A phenylalanine is the only aromatic residue in the site examined here, which lies mostly on the helices of a carrier domain-containing protein from Actinomycetes. The binder was a 113-residue nanobody (VHH). All structures and outcomes below came from computational prediction, and binding was never measured.

Target sequence: MMSAQSPEAIIQAHWCDVLGVEEALPEDGFFELGGHSLLAIELLERIESELGIEIPADVLFVEGTLSAVLNAAGKAMAQ

Starting nanobody sequence: QVQLVESGGGLVQPGRSLRLSCAASGYTGEIIYMAWYRQAPGKQRELVASILSNGRTRYADSVKGRFTISRDNGKNTVYLQMNSLKPEDTAVYYCNVEGGQYWGQGTQVTVSS

A model of the two together, with the target as the first chain:
């Protein structure tokens, strides 16, 4: 029986897959790890589709860290 | 070298309108994220509106229904149509392109009798 992944684990998996990296650390910056604008949109779409939430684009484009994305997702899910 | 030029600010009476524009030059490639932020004296900078290249927009609750963000395909220019202006809209308005380090110098909007 497959257990449900936590929202954090789901986000971390998409982050790693989109960026082509093996690990997702809270202080990591999406663009510093080689991300770009189209990948940023793809990441947000994957997270929003799987979790049924909306993450403001400024979270990734302006703040840019994994922790910012995780915090925004947590807020959106608490609604 | 990327340069952002904001224009359209000014002093207006409550209930009037202003249109801000911000032109980005020196940027190569497609600009995906464009936004307007504002900062009033003694307050933190806050998002006013953002628009993605695919047309997806987002607005602060305080401006929904009064402000409209738009962009001109091909000119790398973002606009903010500000209708029904209120004194609490008084702030310096900043253009942001692609997040991070590209911010304009700001344009002052003052709504007062």
């Amino acid at each position: 029986m497959m257990s449900a992944q936590s929202p954090e684990a789901i986000i971390q998996a998409h982050w790693c897959d989109v960026l082509g990296v093996e690990e997702a650390l809270p202080e990591d910056g999406f663009f510093e790890l080689g991300g770009h604008s189209l990948l940023a949109i793809e990441l947000l779409e994957r997270i929003e589709s799987e979790l049924g939430i909306e993450i403001p684009a400024d979270v990734l484009f302006v703040e840019g860290t994994l922790s910012a994305v995780l915090n925004a997702a947590g807020k959106a899910m608490a609604q | 070298q990327v340069q952002l030029v904001e224009s359209g600010g000014g002093l207006v009476q409550p209930g009037r309108s202003l249109r801000l524009s911000c032109a980005a030059s020196g940027y190569t490639g497609e600009i995906i994220y464009m936004a307007w932020y504002r900062q009033a004296p003694g307050k933190q900078r806050e998002l006013v509106a953002s628009i993605l290249s695919n047309g997806r927009t987002r607005y602060a609750d305080s401006v929904k229904g009064r402000f409209t963000i738009s962009r001109d395909n091909g000119k790398n220019t973002v606009y903010l149509q500000m209708n029904s202006l209120k004194p609490e809209d008084t702030a310096v308005y900043y253009c942001n392109v692609e997040g991070g380090q590209y911010w304009g110098q700001g344009t002052q909007v003052t709504v007062s009798s």

Residues are numbered sequentially along each chain, not by an antibody scheme. On the target, that phenylalanine, F61, was accompanied by the nonpolar L38, I41, P56, A57 and V62, the polar S37 and the acidic E54 and D58. Each mutant of the nanobody was compared with the reference, meaning the best design up to that point.

## Mutant 1: L52I

L52, in the nanobody's CDR2, rested against target A57 in the starting design. Its replacement by isoleucine left predicted binding essentially unchanged, and the reference was kept. I52 only grazed target I41 and A57. The two side chains have the same size and similar hydrophobicity, so this small contact apparently tolerated a shift in branching.

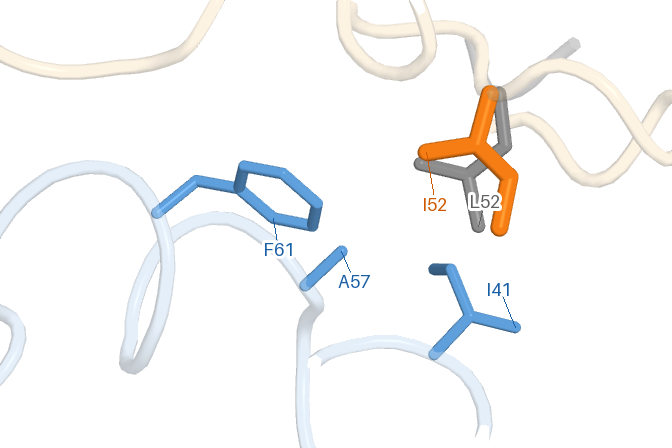
L52I is shown near target I41, A57 and F61, with the old side chain in gray, the new one in orange and target residues in blue. Here and below, any dashes link polar atoms that lie close in one sampled model; a bond that most other predictions lack is treated as absent in the text.

## Mutant 2: R58Y

Nanobody R58, also in CDR2, lay against target P56 and formed a salt bridge with target D58. The tyrosine mutant performed about as well as the reference in silico and was not adopted.

Y58 packed against target E54 and P56 but had no charge to pair with the aspartate. The salt bridge from nanobody R56 to target E54 also disappeared, as did a backbone hydrogen bond between nanobody G100 and target F61. Aromatic rings pack well on proline, which may have offset these losses.

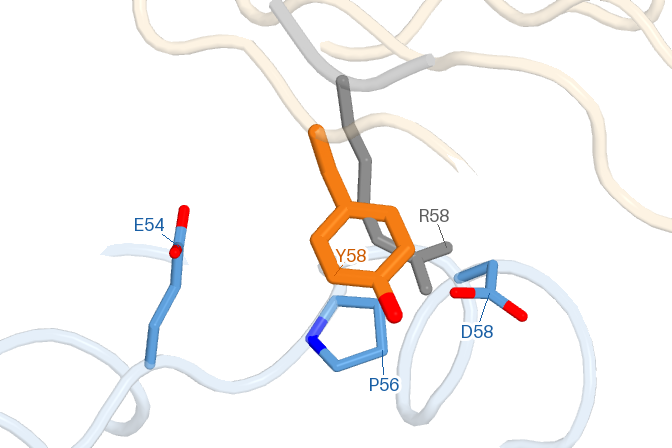
R58Y is shown with target E54, P56 and D58.

## Mutant 3: Y33W

Y33, in CDR1 of the nanobody, contacted target A57, D58, F61 and V62. Tryptophan at this position was predicted to strengthen binding, and the mutant became the reference.

W33 packed against target D58, F61 and V62 and added a hydrogen bond to D58. That aspartate also gained a hydrogen bond from nanobody S50 and a contact with framework L47, while nanobody I32 traded its contact with target F61 for one with L38. The nanobody lost the salt bridge from R56 to target E48 and the backbone bond from G100 to target F61. The indole probably suited this spot because it combines a broad nonpolar face for F61 and V62 with an NH group that can donate to a carboxylate.

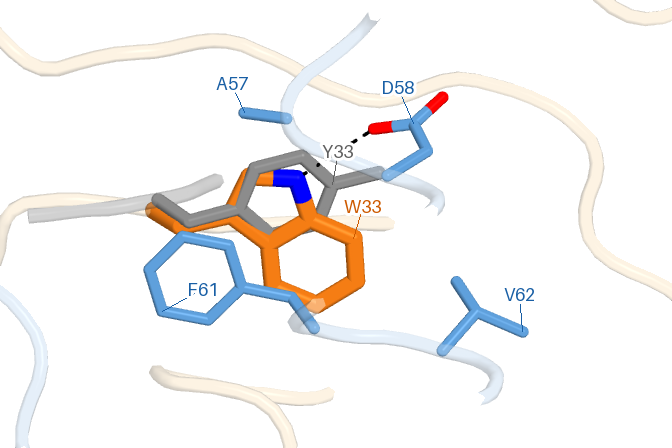
Y33W is shown among target A57, D58, F61 and V62.

## Mutant 4: E98Y

In the nanobody's CDR3, E98 was hydrogen-bonded to target S37. The calculation strongly disfavored tyrosine here, and the glutamate was retained. No reliable binding mode emerged, so new contacts could not be assigned. A carboxylate is a good acceptor for a serine hydroxyl, and the bulkier, more rigid tyrosine may have been unable to reproduce that bond in the available space.

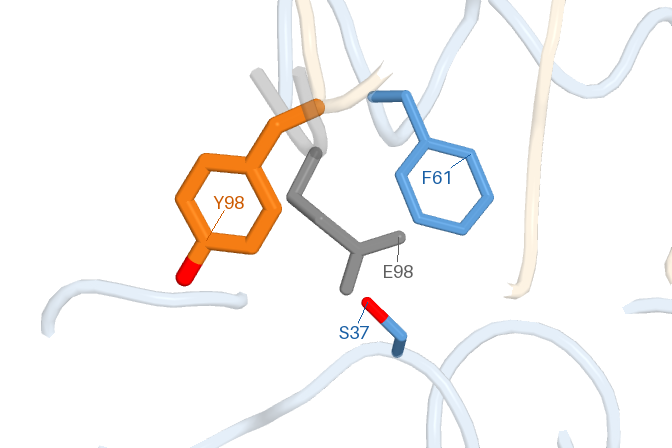
E98Y is shown beside target S37 and F61.

## Mutant 5: R56Q

Nanobody R56, in CDR2, formed a salt bridge with E54 in a loop of the target. With glutamine in its place, predicted binding was reduced, and the mutation was discarded. Q56 made no persistent contact with the target. Glutamine can form hydrogen bonds but is shorter and uncharged, which suggests that pairing with E54 depended on a positive charge with enough reach.

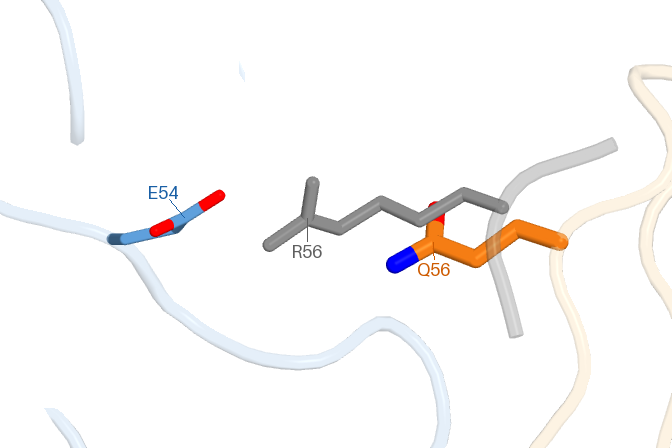
R56Q is shown opposite target E54.

## Mutant 6: I32M

I32, in the nanobody's CDR1, packed against target S37, L38 and I41. The methionine mutant underperformed the reference in silico and was set aside. M32 still touched S37 and I41 but no longer reached L38. Hydrophobicity alone was apparently insufficient: the compact, branched isoleucine may have fitted this helical surface better than a flexible, linear side chain.

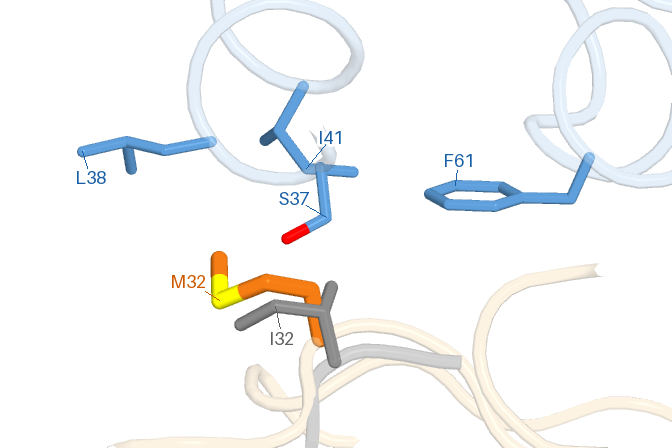
I32M is shown with target S37, L38, I41 and F61.

## Mutant 7: I32S

The same nanobody isoleucine, with its contacts to target S37, L38 and I41, was next changed to serine. Predicted binding fell sharply, so I32 stayed. The mutant could not be placed on the target with confidence. A small polar side chain would leave L38 and I41 largely uncovered, which may explain why serine cost more than methionine, a residue that at least preserved nonpolar bulk.

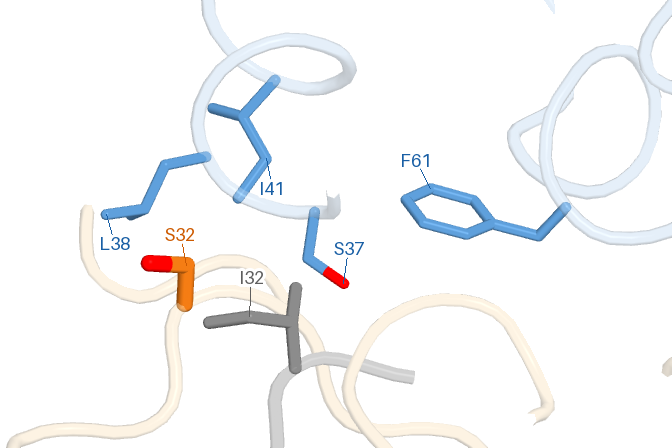
I32S is shown against target S37, L38, I41 and F61.

## Mutant 8: R58Y

R58Y was made again, now in the reference carrying W33, where nanobody R58 still touched target P56 and paired with target D58. This time the mutation was strongly disfavored by the calculation and was not carried forward.

The model gave no dependable arrangement of the two proteins. The only sequence difference from mutant 2 was Y33W, so the effect of the tyrosine depended on its background. With nanobody W33, L47 and S50 gathered around target D58, there may have been less freedom to accommodate a ring or to compensate for the lost charge.

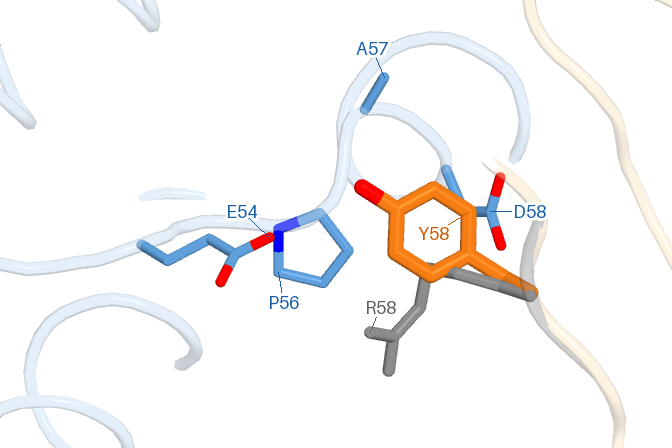
R58Y is superimposed on the earlier design's pose, with target E54, P56, A57 and D58.

## Mutant 9: T28D/T57A

Two nanobody threonines were replaced together, T28 in CDR1 and T57 in CDR2, neither of which had a lasting contact with the target. The double mutant outperformed the reference in silico and took its place.

The new D28 and A57 of the nanobody likewise made no stable contact, so the contacts did not explain the gain. An indirect effect on loop conformation was possible. Neither mutation was tested alone, and the improvement could not be assigned to either one.

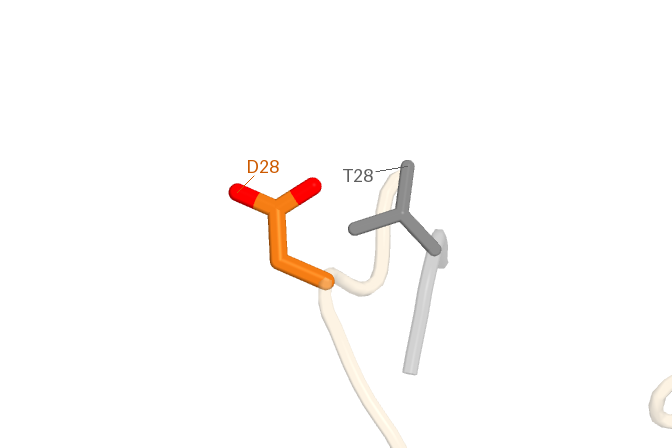
T28D is shown in close-up, with no target residue near enough to be drawn.

## Mutant 10: W33V/R58N

In the new reference, nanobody W33 was hydrogen-bonded to target D58 and packed against F61 and V62, while nanobody R58 contacted target P56. Replacing them with valine and asparagine, respectively, was predicted to weaken binding greatly, and both mutations were dropped. The position of the nanobody on the target became uncertain. Each substitution shortened a contacting side chain, but this mutant alone could not separate their effects.

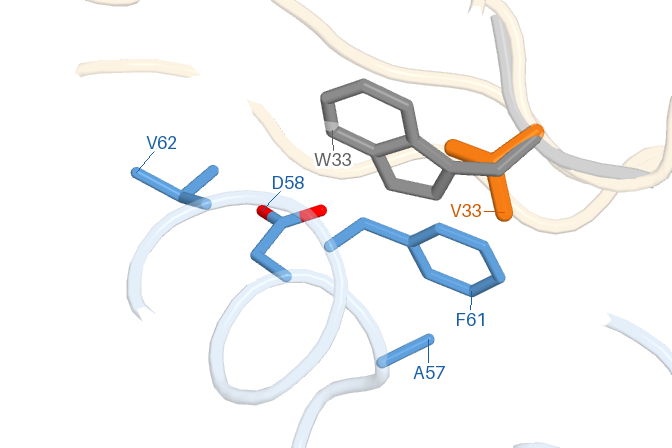
W33V is overlaid on the earlier design's pose, with target A57, D58, F61 and V62.

## Mutant 11: W33V

W33V was then made with nanobody R58 intact, changing only the tryptophan that engaged target D58, F61 and V62. This mutant also fell far below the reference in silico and was rejected.

Again, no trustworthy complex was obtained. The valine was therefore sufficient for a large predicted loss, and the effect of R58N remained unknown. Although hydrophobic, valine has no side-chain hydrogen-bond donor and was probably too small to span F61 and V62 as tyrosine and tryptophan had done.

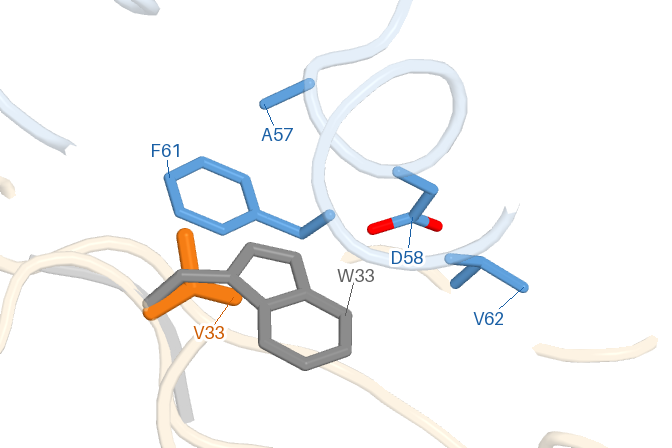
W33V alone is placed on the earlier design's pose, near target A57, D58, F61 and V62.

## Mutant 12: W33S

Serine was next substituted for nanobody W33, the hydrogen-bond partner of target D58 and packing partner of F61 and V62. Predicted binding was greatly reduced, and the tryptophan was kept. The calculation did not settle on a convincing orientation. Serine can donate a hydrogen bond but offers little reach or packing surface. Taken with the valine result, this suggested that the position needed a large ring, for which neither a small nonpolar nor a small polar group could substitute.

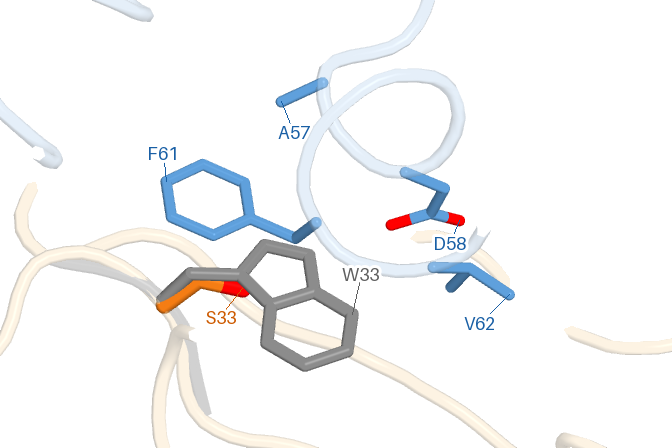
W33S is mapped onto the earlier design's pose, with target A57, D58, F61 and V62.

## Mutant 13: L52F

Nanobody L52, still resting on target A57, was changed to phenylalanine. The mutant underperformed by a wide margin in silico, leaving the reference as it was. Its placement was too uncertain for contacts to be read. Isoleucine had been tolerated here, albeit in the starting background, so the likely problem was size or shape: a rigid ring may not have fitted against the helix bearing A57.

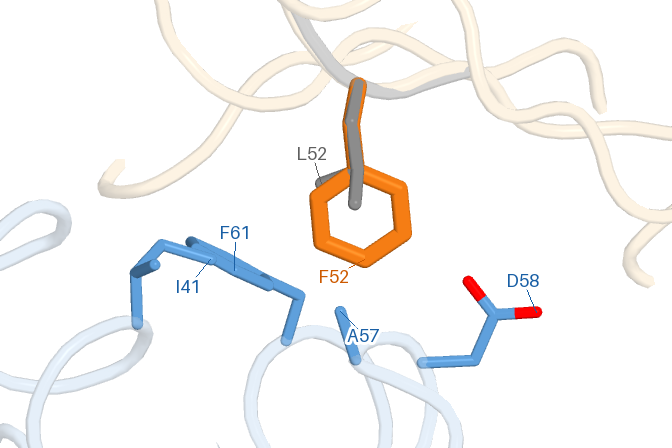
L52F is laid over the earlier design's pose, with target I41, A57, D58 and F61.

## Mutant 14: I32G/G99S

Nanobody I32 covered target S37, L38 and I41, whereas G99, in CDR3, only brushed target F61. The calculation strongly disfavored their joint replacement with glycine and serine, respectively, and neither mutation was kept.

G32 made only marginal contact with target S37, I41 and F61, and S99 formed a backbone-to-backbone hydrogen bond with F61. Elsewhere, nanobody W33 gained a contact with target A57, nanobody E98 packed against target F61, and nanobody R56 regained its salt bridge with target E48. However, target D58 lost its hydrogen bonds to nanobody W33 and S50, and target S37 lost its bond to nanobody E98. The new contacts apparently did not compensate. Removal of the isoleucine side chain was a plausible cause, given mutants 6 and 7, but a contribution from G99S could not be excluded.

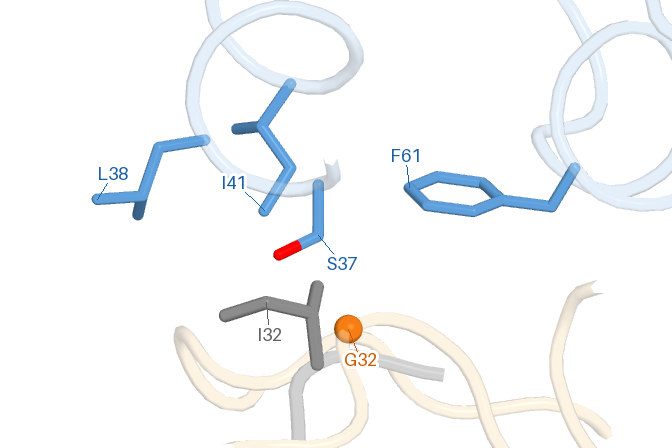
I32G is shown with target S37, L38, I41 and F61.

## Mutant 15: R56K

Nanobody R56, the salt-bridge partner of target E54, was replaced with lysine. Predicted binding was improved, and this mutant became the reference. K56 formed a salt bridge with the same glutamate, consistent with the need for a long, positively charged side chain inferred from R56Q. The contacts did not reveal why lysine was preferred to arginine, although its smaller charged group may have been easier to position.

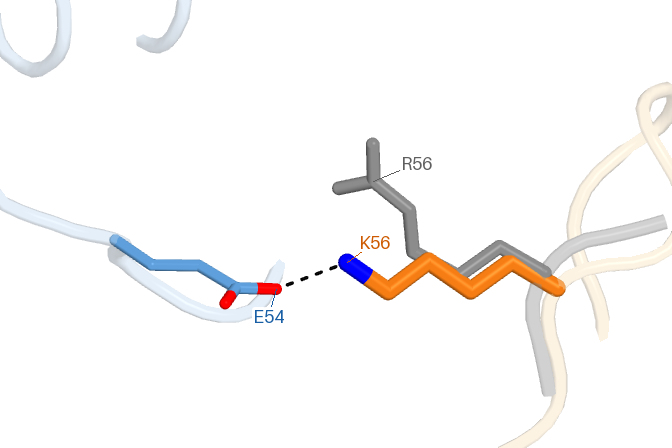
R56K is shown facing target E54.

## Mutant 16: K56H

The newly introduced K56 of the nanobody, paired with target E54, was changed to histidine. This was predicted to weaken binding severely, so the lysine was retained. No well-defined complex resulted. Histidine is shorter than lysine and mostly uncharged at neutral pH, so it probably could not sustain the salt bridge. Its rigid ring may also have fitted poorly, since the neutral but flexible glutamine had caused a smaller loss in an earlier background.

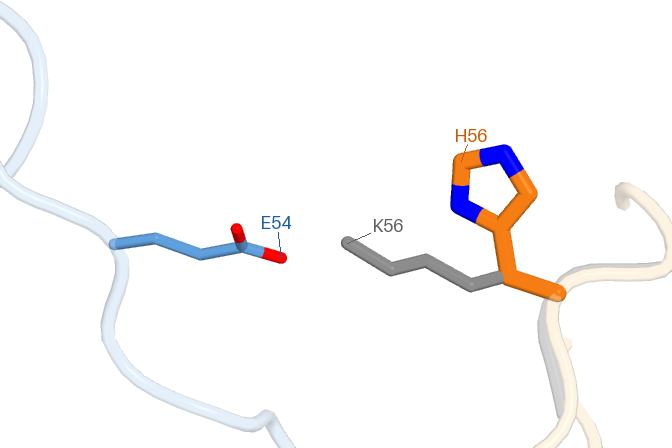
K56H is superposed on the earlier design's pose, beside target E54.

## Final design and preferences of the site

The best design overall was mutant 15, which carried T28D/Y33W/R56K/T57A. It far outperformed the starting nanobody in silico, and its interface was predicted with confidence.

Final nanobody sequence: QVQLVESGGGLVQPGRSLRLSCAASGYDGEIIWMAWYRQAPGKQRELVASILSNGKARYADSVKGRFTISRDNGKNTVYLQMNSLKPEDTAVYYCNVEGGQYWGQGTQVTVSS

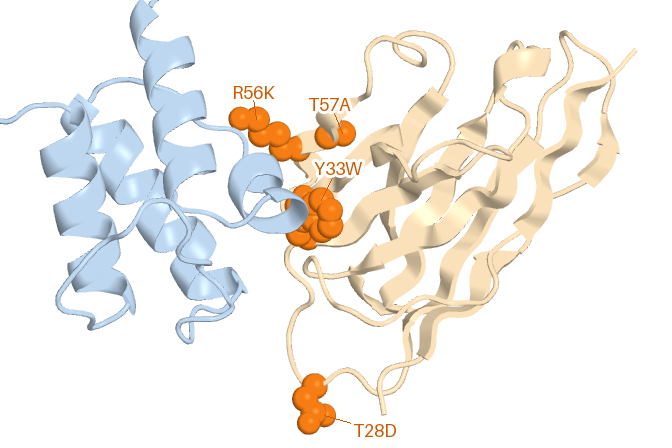
The whole final complex is shown with the target in pale blue, the nanobody in pale orange and the side chains that differ from the start as orange spheres.

The predictions favored a large aromatic residue at nanobody position 33, preferably tryptophan, which covered target F61 and V62 while hydrogen-bonding to D58. In the final model, that aspartate also took a hydrogen bond from nanobody S50 and a salt bridge from nanobody R58, which lay against target P56. Framework L47 packed on target D58 and V62, although neither it nor S50 was varied.

Around this center, the calculation favored a branched hydrophobic isoleucine at nanobody position 32 against target S37, L38 and I41, and a medium-sized aliphatic residue at position 52 against target A57. It preferred a long cationic side chain at position 56 for target E54, with lysine ahead of arginine, and glutamate at position 98 to accept a hydrogen bond from target S37. T28D/T57A was favored as a pair, for reasons not visible at the interface.

On the nanobody, the predictions argued against small residues at positions 32 and 33, methionine at 32, uncharged residues at 56, phenylalanine at 52 and tyrosine at 98. They also disfavored tyrosine at 58 once W33 was present, so a substitution tolerated in one background could not be assumed safe in another.